# Fitting a minibinder to 2-hydroxychromene-2-carboxylate isomerase

A tyrosine on one of the target's helices is the landmark of this site, with hydrophobic side chains nearby and charged ones around them. The target is 2-hydroxychromene-2-carboxylate isomerase from Streptomyces, and the binder is a 63-residue miniprotein. Every structure and outcome here is computed, not measured.

Target sequence: MKIRIWSDYVCPFCMLAEGPLEEAIEGLGIDVEIEWKPFELRPHPHPTLRPEDEYLPAIWQRAVYPMARRMGVDITLPTVSPQPYTRLAFEGYQYAAEQGRGTEYTARMFRAFFQEDQDLGQPDVLVRLAEEIGLNGQALRKALDDGTYSAAHQDALREAAAHRIQSVPTLLVGDTRIEGVPSVPRLRKAILDAHAAREEEAAIHGAACSVDGGC

Starting binder: DDFDDDDELLSAMFFLPGDISAAARGAKTAEEYFRAALRYLREQGNERRARMLERFIRRFFEN

Backbone model:
């Protein structure tokens, strides 16, 4: 089964969602694939936030740091200013996903921004980070320069709009929609419910084949 | 629909999209930003999110 999660690489709560996802899946004995879907909080030319202004430090002090401490996650407000536009990083995701490395690429982007203070808006940074996870850096550089994945990324953004995504992280698990960092119990229930619905669908299809004398 | 706990509510409310940010243009503080976002949500008729954002503002910005 698949879990879809909409995220932006500059969203700290999207990084904080990684732990609950891993914990909720652990031990269920269900084959779960996580699809990381793009949502740009502030697409160009909308001005991005600046960590030296009052907003980001206040929000991090009051919300992000307390939650990260409770969850045992190492996260720090980056000093990169202004915060990067994430379009190119998401185009890099399209390349990584094509190579079967989408989840690994997403994790590397979060660590680079929130633990290593790296500017995800810079093509040279993205290429180096991709190489660190075993992707072909020259192929990514050419793809970024040529806009190879621009259309695929725009299609993915239209998917977010079609699902009326209004905040990140937002998860879809079967018919269950979860906004914000999910609790493990709610996420587990959603996974088990979606799995049960999928097993019921498979049983109906298999029963129809049996009644027909085979498929 | 419902949030299981305050962490879900809190994390759903902080990094609002660009159209809400545009409505909060000129805000210099987090409180000004969220109060402008609250006005925007009410103007759009999104009373569910407006009530939750108002609860958040009271908890984190009002004594």
């Amino acid at each position: 089964m698949k879990i879809r999660i909409w995220s932006d690489y500059v969203c700290p709560f999207c990084m904080l969602a990684e732990g609950p996802l891993e914990e909720a899946i652990e031990g269920l004995g269900i084959d779960v694939e996580i699809e990381w879907k793009p949502f740009e909080l502030r697409p160009h030319p909308h001005p991005t936030l600046r960590p030296e202004d009052e907003y980001l430090p206040a929000i991090w002090q009051r919300a992000v740091y307390p939650m990260a401490r409770r969850m045992g996650v190492d996260i720090t407000l980056p000093t990169v200013s202004p915060q990067p536009y994430t379009r190119l990083a998401f185009e890099g995701y399209q390349y990584a996903a094509e190579q079967g490395r989408g989840t690994e690429y997403t994790a590397r982007m979060f660590r680079a921004f929130f633990q290593e203070d790296q500017d995800l808006g810079q093509p040279d940074v993205l290429v180096r980070l991709a190489e660190e996870i075993g992707l072909n850096g020259q192929a990514l550089r050419k793809a970024l320069d040529d806009g190879t994945y621009s259309a695929a990324h725009q299609d993915a953004l239209r998917e977010a709009a079609a699902h009326r995504i209004q905040s990140v992280p937002t998860l879809l698990v079967g018919d269950t929609r979860i906004e914000g960092v999910p609790s493990v119990p709610r996420l587990r229930k959603a996974i088990l419910d979606a799995h049960a619905a999928r097993e019921e669908e498979a049983a109906i299809h298999g029963a129809a084949c049996s009644v027909d004398g085979g498929c | 629909d419902d949030f299981d706990d305050d962490d879900e509510l809190l994390s759903a409310m902080f990094f609002l999209p660009g159209d809400i940010s545009a409505a909060a243009r000129g805000a210099k503080t987090a409180e000004e930003y969220f109060r402008a976002a609250l006005r925007y949500l009410r103007e759009q008729g999104n009373e569910r999110r407006a009530r939750m954002l108002e609860r958040f503002i009271r908890r984190f910005f009002e004594n």

Substitutions are always in the binder. Each trial is compared with the working design, the best so far, and is carried forward only if it improves on it.

## Trial 1: D2A/E8R

Binder D2 hydrogen-bonds through its backbone to target R186, and E8, in helix 1, forms a salt bridge with that arginine. Can you make D2A/E8R without losing binding?

Prediction: Yes, binding should hold steady.

Both links disappear, but R8 hydrogen-bonds to the backbone of target V181 and P182, which may compensate.

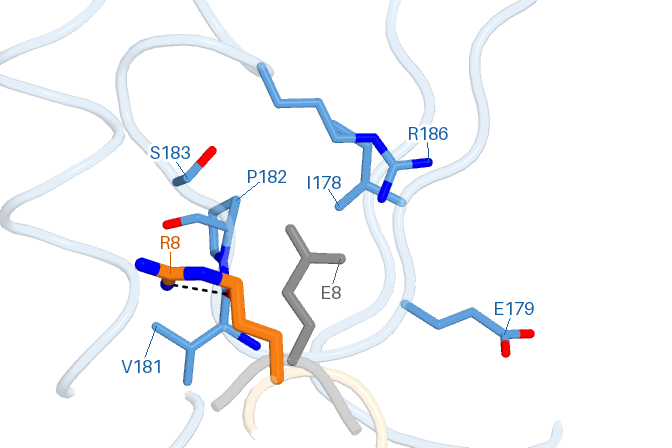
E8R near target V181, P182 and R186, with the old side chain gray, the new one orange and target residues blue. These views use one predicted model apiece and draw its polar contacts as dashes; a bond that most other predictions lack is treated as absent in the text.

## Trial 2: A12N/P17E

Binder A12, in helix 1, rests against target E179, and loop residue P17 against target F39. Would A12N/P17E raise or lower binding?

Prediction: Lower it, most likely.

No reliable pose emerges. These spots may prefer compact, nonpolar side chains.

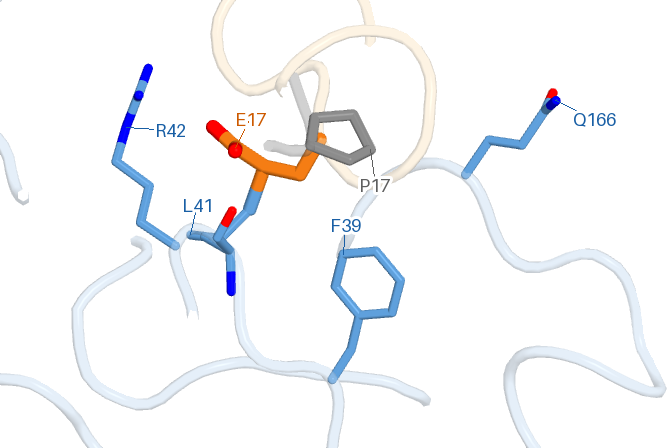
P17E near target F39, L41 and R42.

## Trial 3: D4E/F15M/Y33K/R49M

Binder D4 and Y33 hydrogen-bond to target S183 and R42, respectively. Loop residue F15 nestles among target P12, F13, L41 and L56, while R49 pairs with target E179. Do these substitutions loosen the binder's hold?

Prediction: No, the hold should be about the same.

E4 gains a salt bridge to target R186 and M49 meets target Q166. These may offset M15's reduced packing, R49's lost salt bridge and K33's positive charge beside target R42.

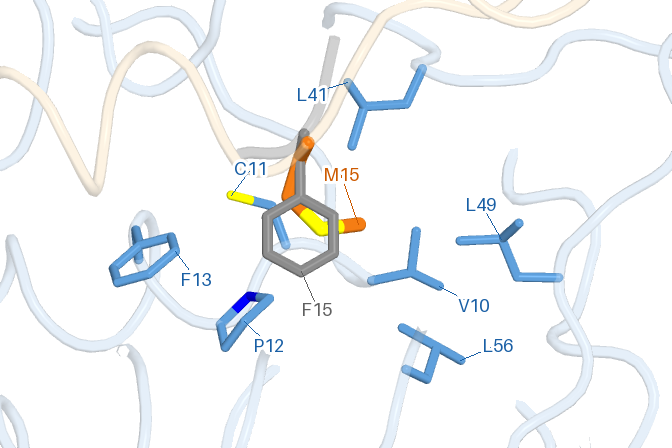
F15M among target P12, F13, L41 and L56.

## Trial 4: D2I/D7Y/A12Y/R49K

Binder D2 bonds to target R186, D7 pairs with target R70, and A12 and R49 contact target E179. How do these substitutions affect the bound state?

Prediction: It is likely destabilised.

The binder cannot be placed with confidence. Tyrosine cannot keep D7's salt bridge, and the new rings may crowd helix 1.

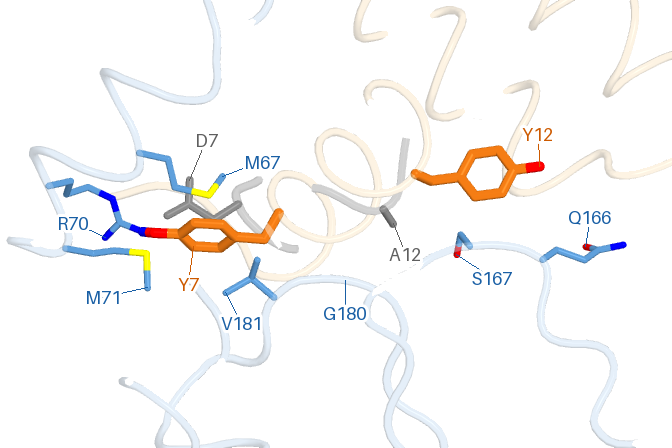
D7Y and A12Y near target M67, R70 and G180.

## Trial 5: A22M/N46R

Binder A22, in helix 2, grazes target H46, and loop residue N46 grazes target Q166. Would A22M/N46R mature affinity?

Prediction: No, modelled affinity stays flat.

M22 reaches target H46 and P47, but this packing apparently adds little.

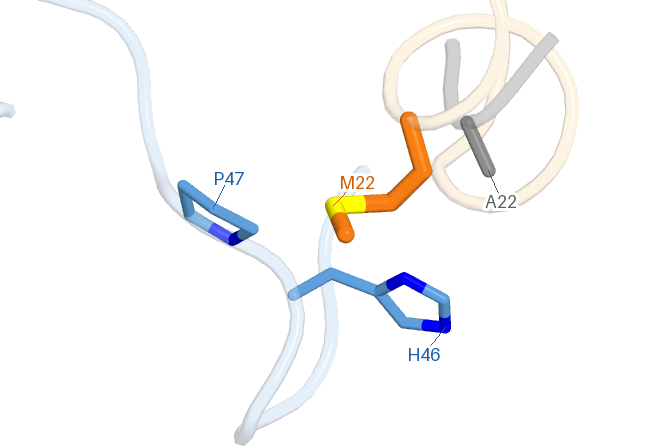
A22M beside target H46 and P47.

## Trial 6: D2M/S11R/A30M/F60M

Binder S11, in helix 1, sits against target F13, G180 and V181, hydrogen-bonding to the valine's backbone. Binder D2, A30 and F60 contact target R186, Y55 and R62, respectively. Does this set raise, lower or preserve binding?

Prediction: It likely lowers binding.

No dependable pose results. Arginine may be too large for serine's niche, though its effect is not isolated.

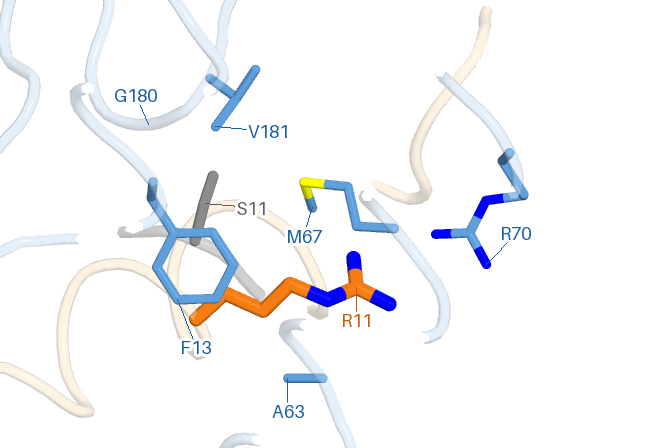
S11R near target F13, G180 and V181.

## Trial 7: L10F/F14M

In helix 1, binder L10 brushes target M67, and F14 lies against target F13 and I59. Can you make L10F/F14M without losing binding?

Prediction: Yes, binding should stay level.

F10 finds no lasting contact. M14 keeps the old partners and adds target A63, suggesting that a flexible hydrophobic chain can replace the ring in this setting.

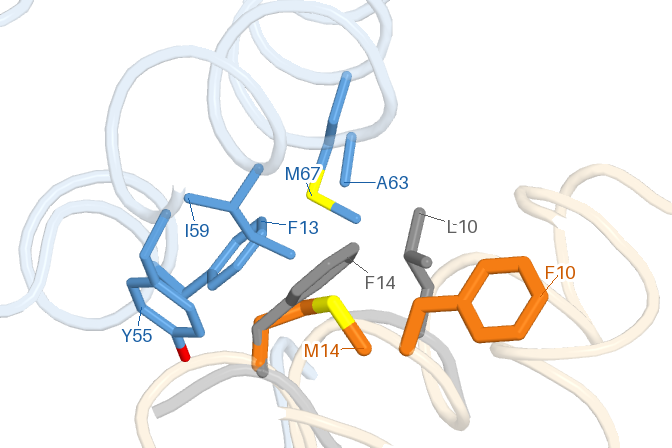
L10F and F14M near target F13, I59 and M67.

## Trial 8: F15W/Y33Q

Binder F15 occupies the hydrophobic patch around target L41, while Y33, in helix 3, contacts target R42 and Y55. Would F15W/Y33Q raise or lower binding?

Prediction: Lower it, most likely.

The pose becomes uncertain. Tryptophan may overfill a space that accepts phenylalanine or methionine, although Y33Q could also contribute.

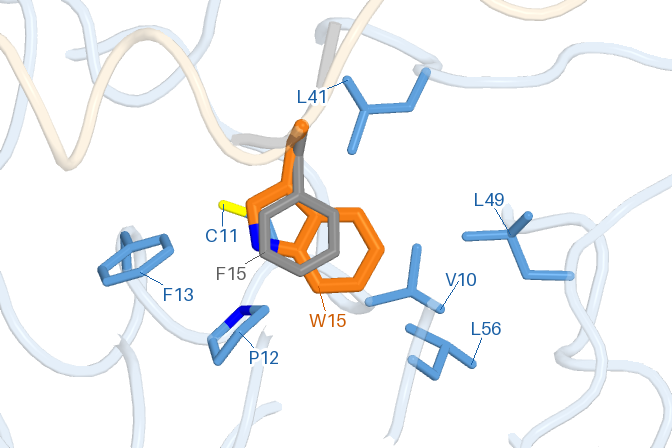
F15W among target P12, F13 and L41.

## Trial 9: F15M/D19P/S21L/M52Q

Binder F15 occupies that same patch, and S21, in helix 2, hydrogen-bonds to target R42. Binder D19 and M52 have no steady partners. Do these substitutions loosen the hold?

Prediction: No, the hold should become firmer. This becomes the working design.

M15 meets target C11, P12, F13 and L41; P19 meets target H46; and L21 lies against target R42, L49 and Y55. From helix 4, Q52 hydrogen-bonds to target E179. Broader packing and the new bond plausibly outweigh the lost hydrogen bonds to target R42.

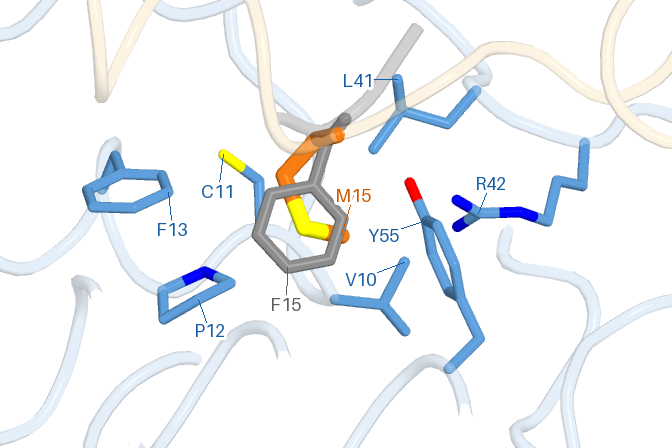
F15M beside target C11, P12, F13 and L41.

## Trial 10: N46R/F60Q

Binder N46 skims target Q166, and F60, in helix 4, bonds through its backbone to target R62. What does N46R/F60Q do to the bound state?

Prediction: It is likely destabilised.

Q60 still engages target R62, but the pose shifts and the binder's N-terminal region loses contacts. Since N46R was tolerated in trial 5, losing the ring is the likelier cause.

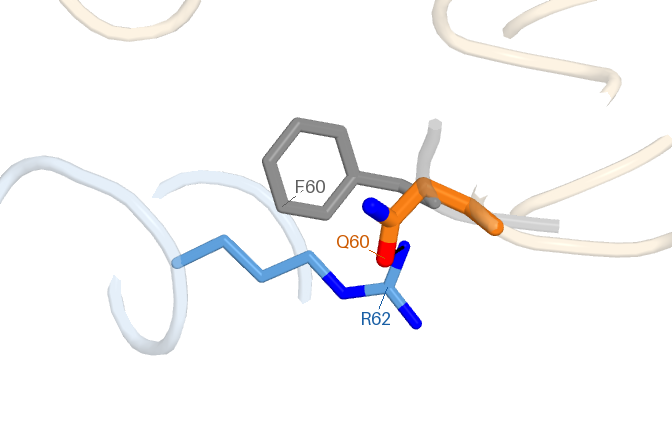
F60Q beside target R62, with the old binder laid onto the new pose.

## Trial 11: G18Q/F61Q

Binder G18, in helix 2, shares a backbone hydrogen bond with target L41, and F61 grazes target R62. Would G18Q/F61Q mature affinity?

Prediction: No, computed affinity stays flat.

Q18 keeps that bond and adds one to target H46, but contacts lost near the binder's N-terminus may cancel the gain.

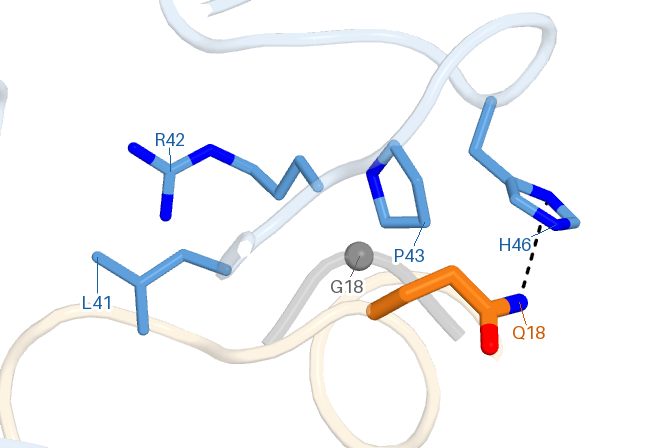
G18Q near target L41 and H46.

## Trial 12: L16E/P19K

Binder loop residue L16 leans on target Y55, and its backbone bonds to target R42 and Y55. Binder P19 rests on target H46. Does L16E/P19K raise, lower or preserve binding?

Prediction: It is expected to lower binding sharply.

No convincing pose remains. Charged groups are costly to strip of water, which may make them poor replacements at these packing positions.

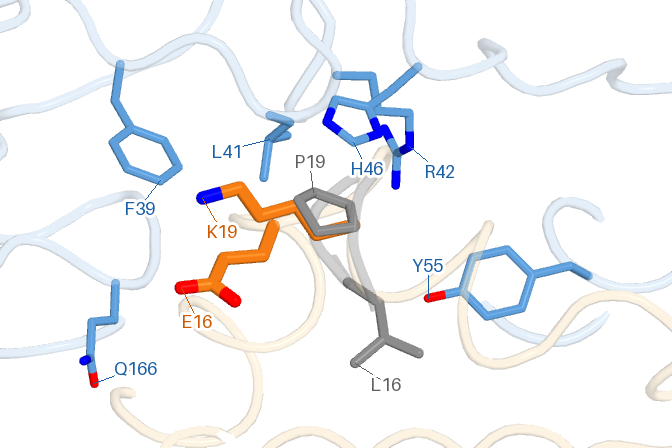
L16E and P19K near target R42, H46 and Y55, with the variant laid onto the earlier design's pose.

## Trial 13: D4E/L10A

Binder D4, in the opening loop, touches target R186, while L10 has no steady partner. Can you make D4E/L10A without losing binding?

Prediction: Yes, binding should improve greatly. Both substitutions are carried forward.

E4 adds a hydrogen bond to target S183, A10 grazes target F13, and binder F14 now reaches target R62. Glutamate's length may help, but D4E also appeared in the neutral trial 3, so removing leucine's bulk may matter too.

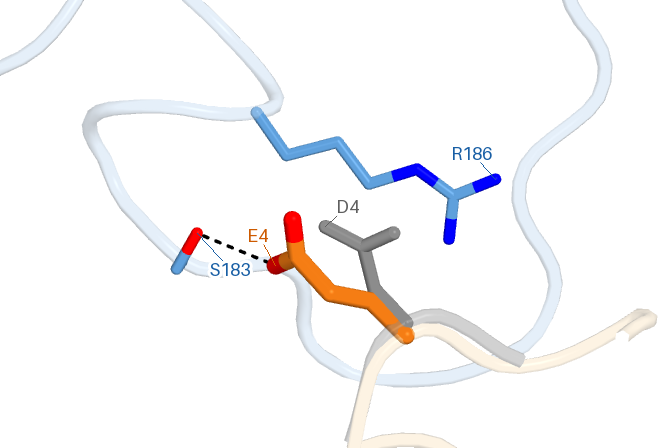
D4E beside target S183 and R186.

## Trial 14: S11T/F14M

Binder S11 bonds to the backbone of target V181, and F14 contacts target F13, I59, R62 and A63. Would S11T/F14M raise or lower binding?

Prediction: Most likely lower it, and by a lot.

T11 keeps the bond and adds target M67, while M14 loses target R62. These small changes hardly explain the drop. F14M was tolerated in trial 7, so either threonine's branch strains the fit or the ring matters more now; both are only inferences.

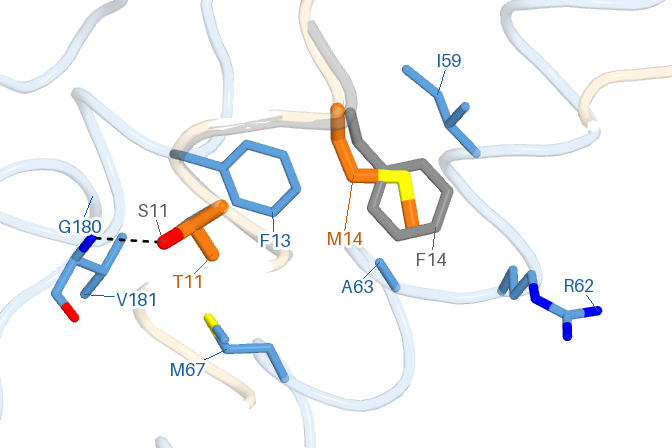
S11T and F14M near target F13, R62, M67 and V181.

## Trial 15: L9M/E47T

Neither binder L9, in helix 1, nor E47, in helix 4, steadily touches the target. Does L9M/E47T loosen the hold?

Prediction: No, the hold should become firmer. Both join the working design.

The new residues also lack steady partners. Binder S11 gains target M67 and M15 loses target C11, but the contacts offer no clear explanation.

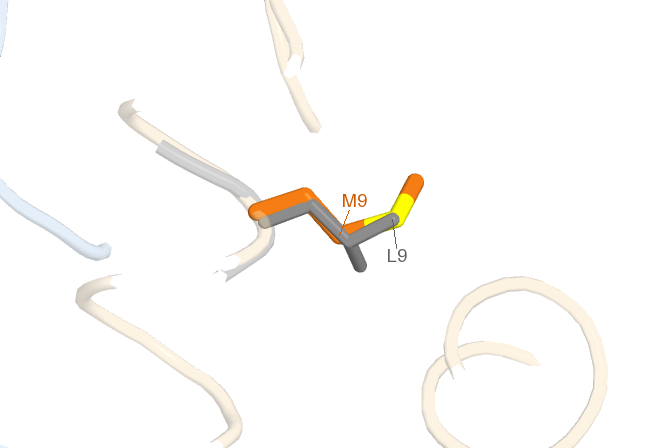
L9M, with no target residue close enough to draw.

## Trial 16: Y33K/F61Y

Binder Y33 lies against target Y55, and F61 brushes target R62. How does Y33K/F61Y affect the bound state?

Prediction: It is likely stabilised. Both substitutions are kept.

K33 and Y61 retain those contacts. Binder A30 gains a backbone hydrogen bond to target E54 and packing against target Y55, while M15 reaches target L56. Helix 3 may settle closer, though neither substitution can take sole credit.

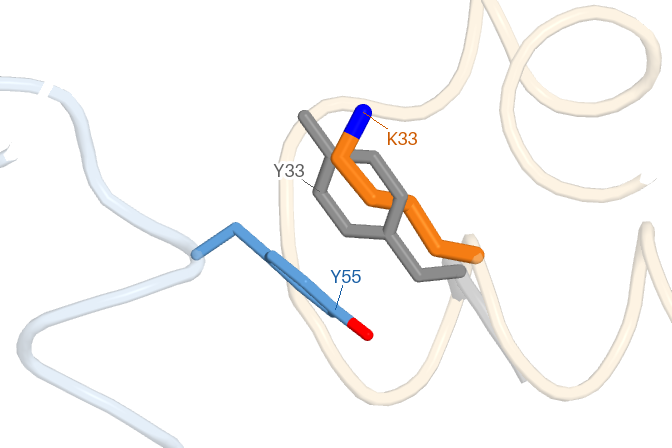
Y33K beside target Y55.

## Trial 17: N46H/Q52H

Binder N46 now hydrogen-bonds to target Q166, and Q52 to target E179. Would N46H/Q52H mature affinity?

Prediction: No, modelled affinity erodes severely.

The binder has no trustworthy pose. Histidine rings may fail to reproduce the amides' reach and bonding geometry.

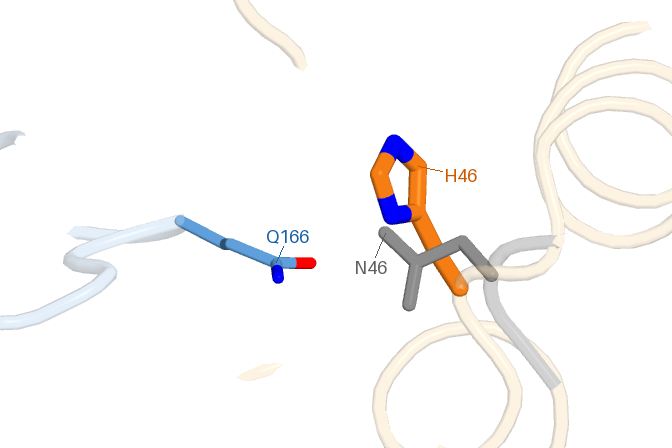
N46H near target Q166, with the variant laid onto the earlier design's pose.

## What this target wants

The best design comes from trial 16 and is predicted to bind far better than the start, with a confidently modelled interface. It carries D4E/L9M/L10A/F15M/D19P/S21L/Y33K/E47T/M52Q/F61Y.

Final binder: DDFEDDDEMASAMFMLPGPILAAARGAKTAEEKFRAALRYLREQGNTRRARQLERFIRRFYEN

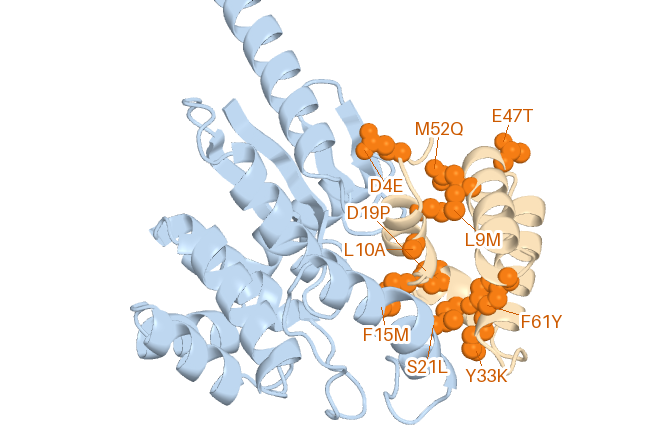
The final complex, target pale blue and binder pale orange, with side chains that differ from the start as orange spheres.

The predictions favor a nonpolar centre, with binder F14, M15, P17, P19 and L21 covering target P12, F13, F39, L41, H46, L49 and I59. Backbone hydrogen bonds from binder L16 and G18 secure this stretch, while A30, K33 and F34 gather around target Y55 and F60 rests against target R62.

Around that centre, they favor matched polar groups. Acidic binder residues 4, 7 and 8 face target S183, R70 and R186, and a small serine at 11 meets the backbone of target V181. Amides at 46 and 52 bond to target Q166 and E179, supported by arginines at 48 and 49.

Because substitutions were tried in groups, the cautions are tentative. The predictions argue against enlarging binder positions 11 and 12, placing tryptophan at 15, adding charge at 16, 17 or 19, removing the ring at 60, or putting histidines at both 46 and 52.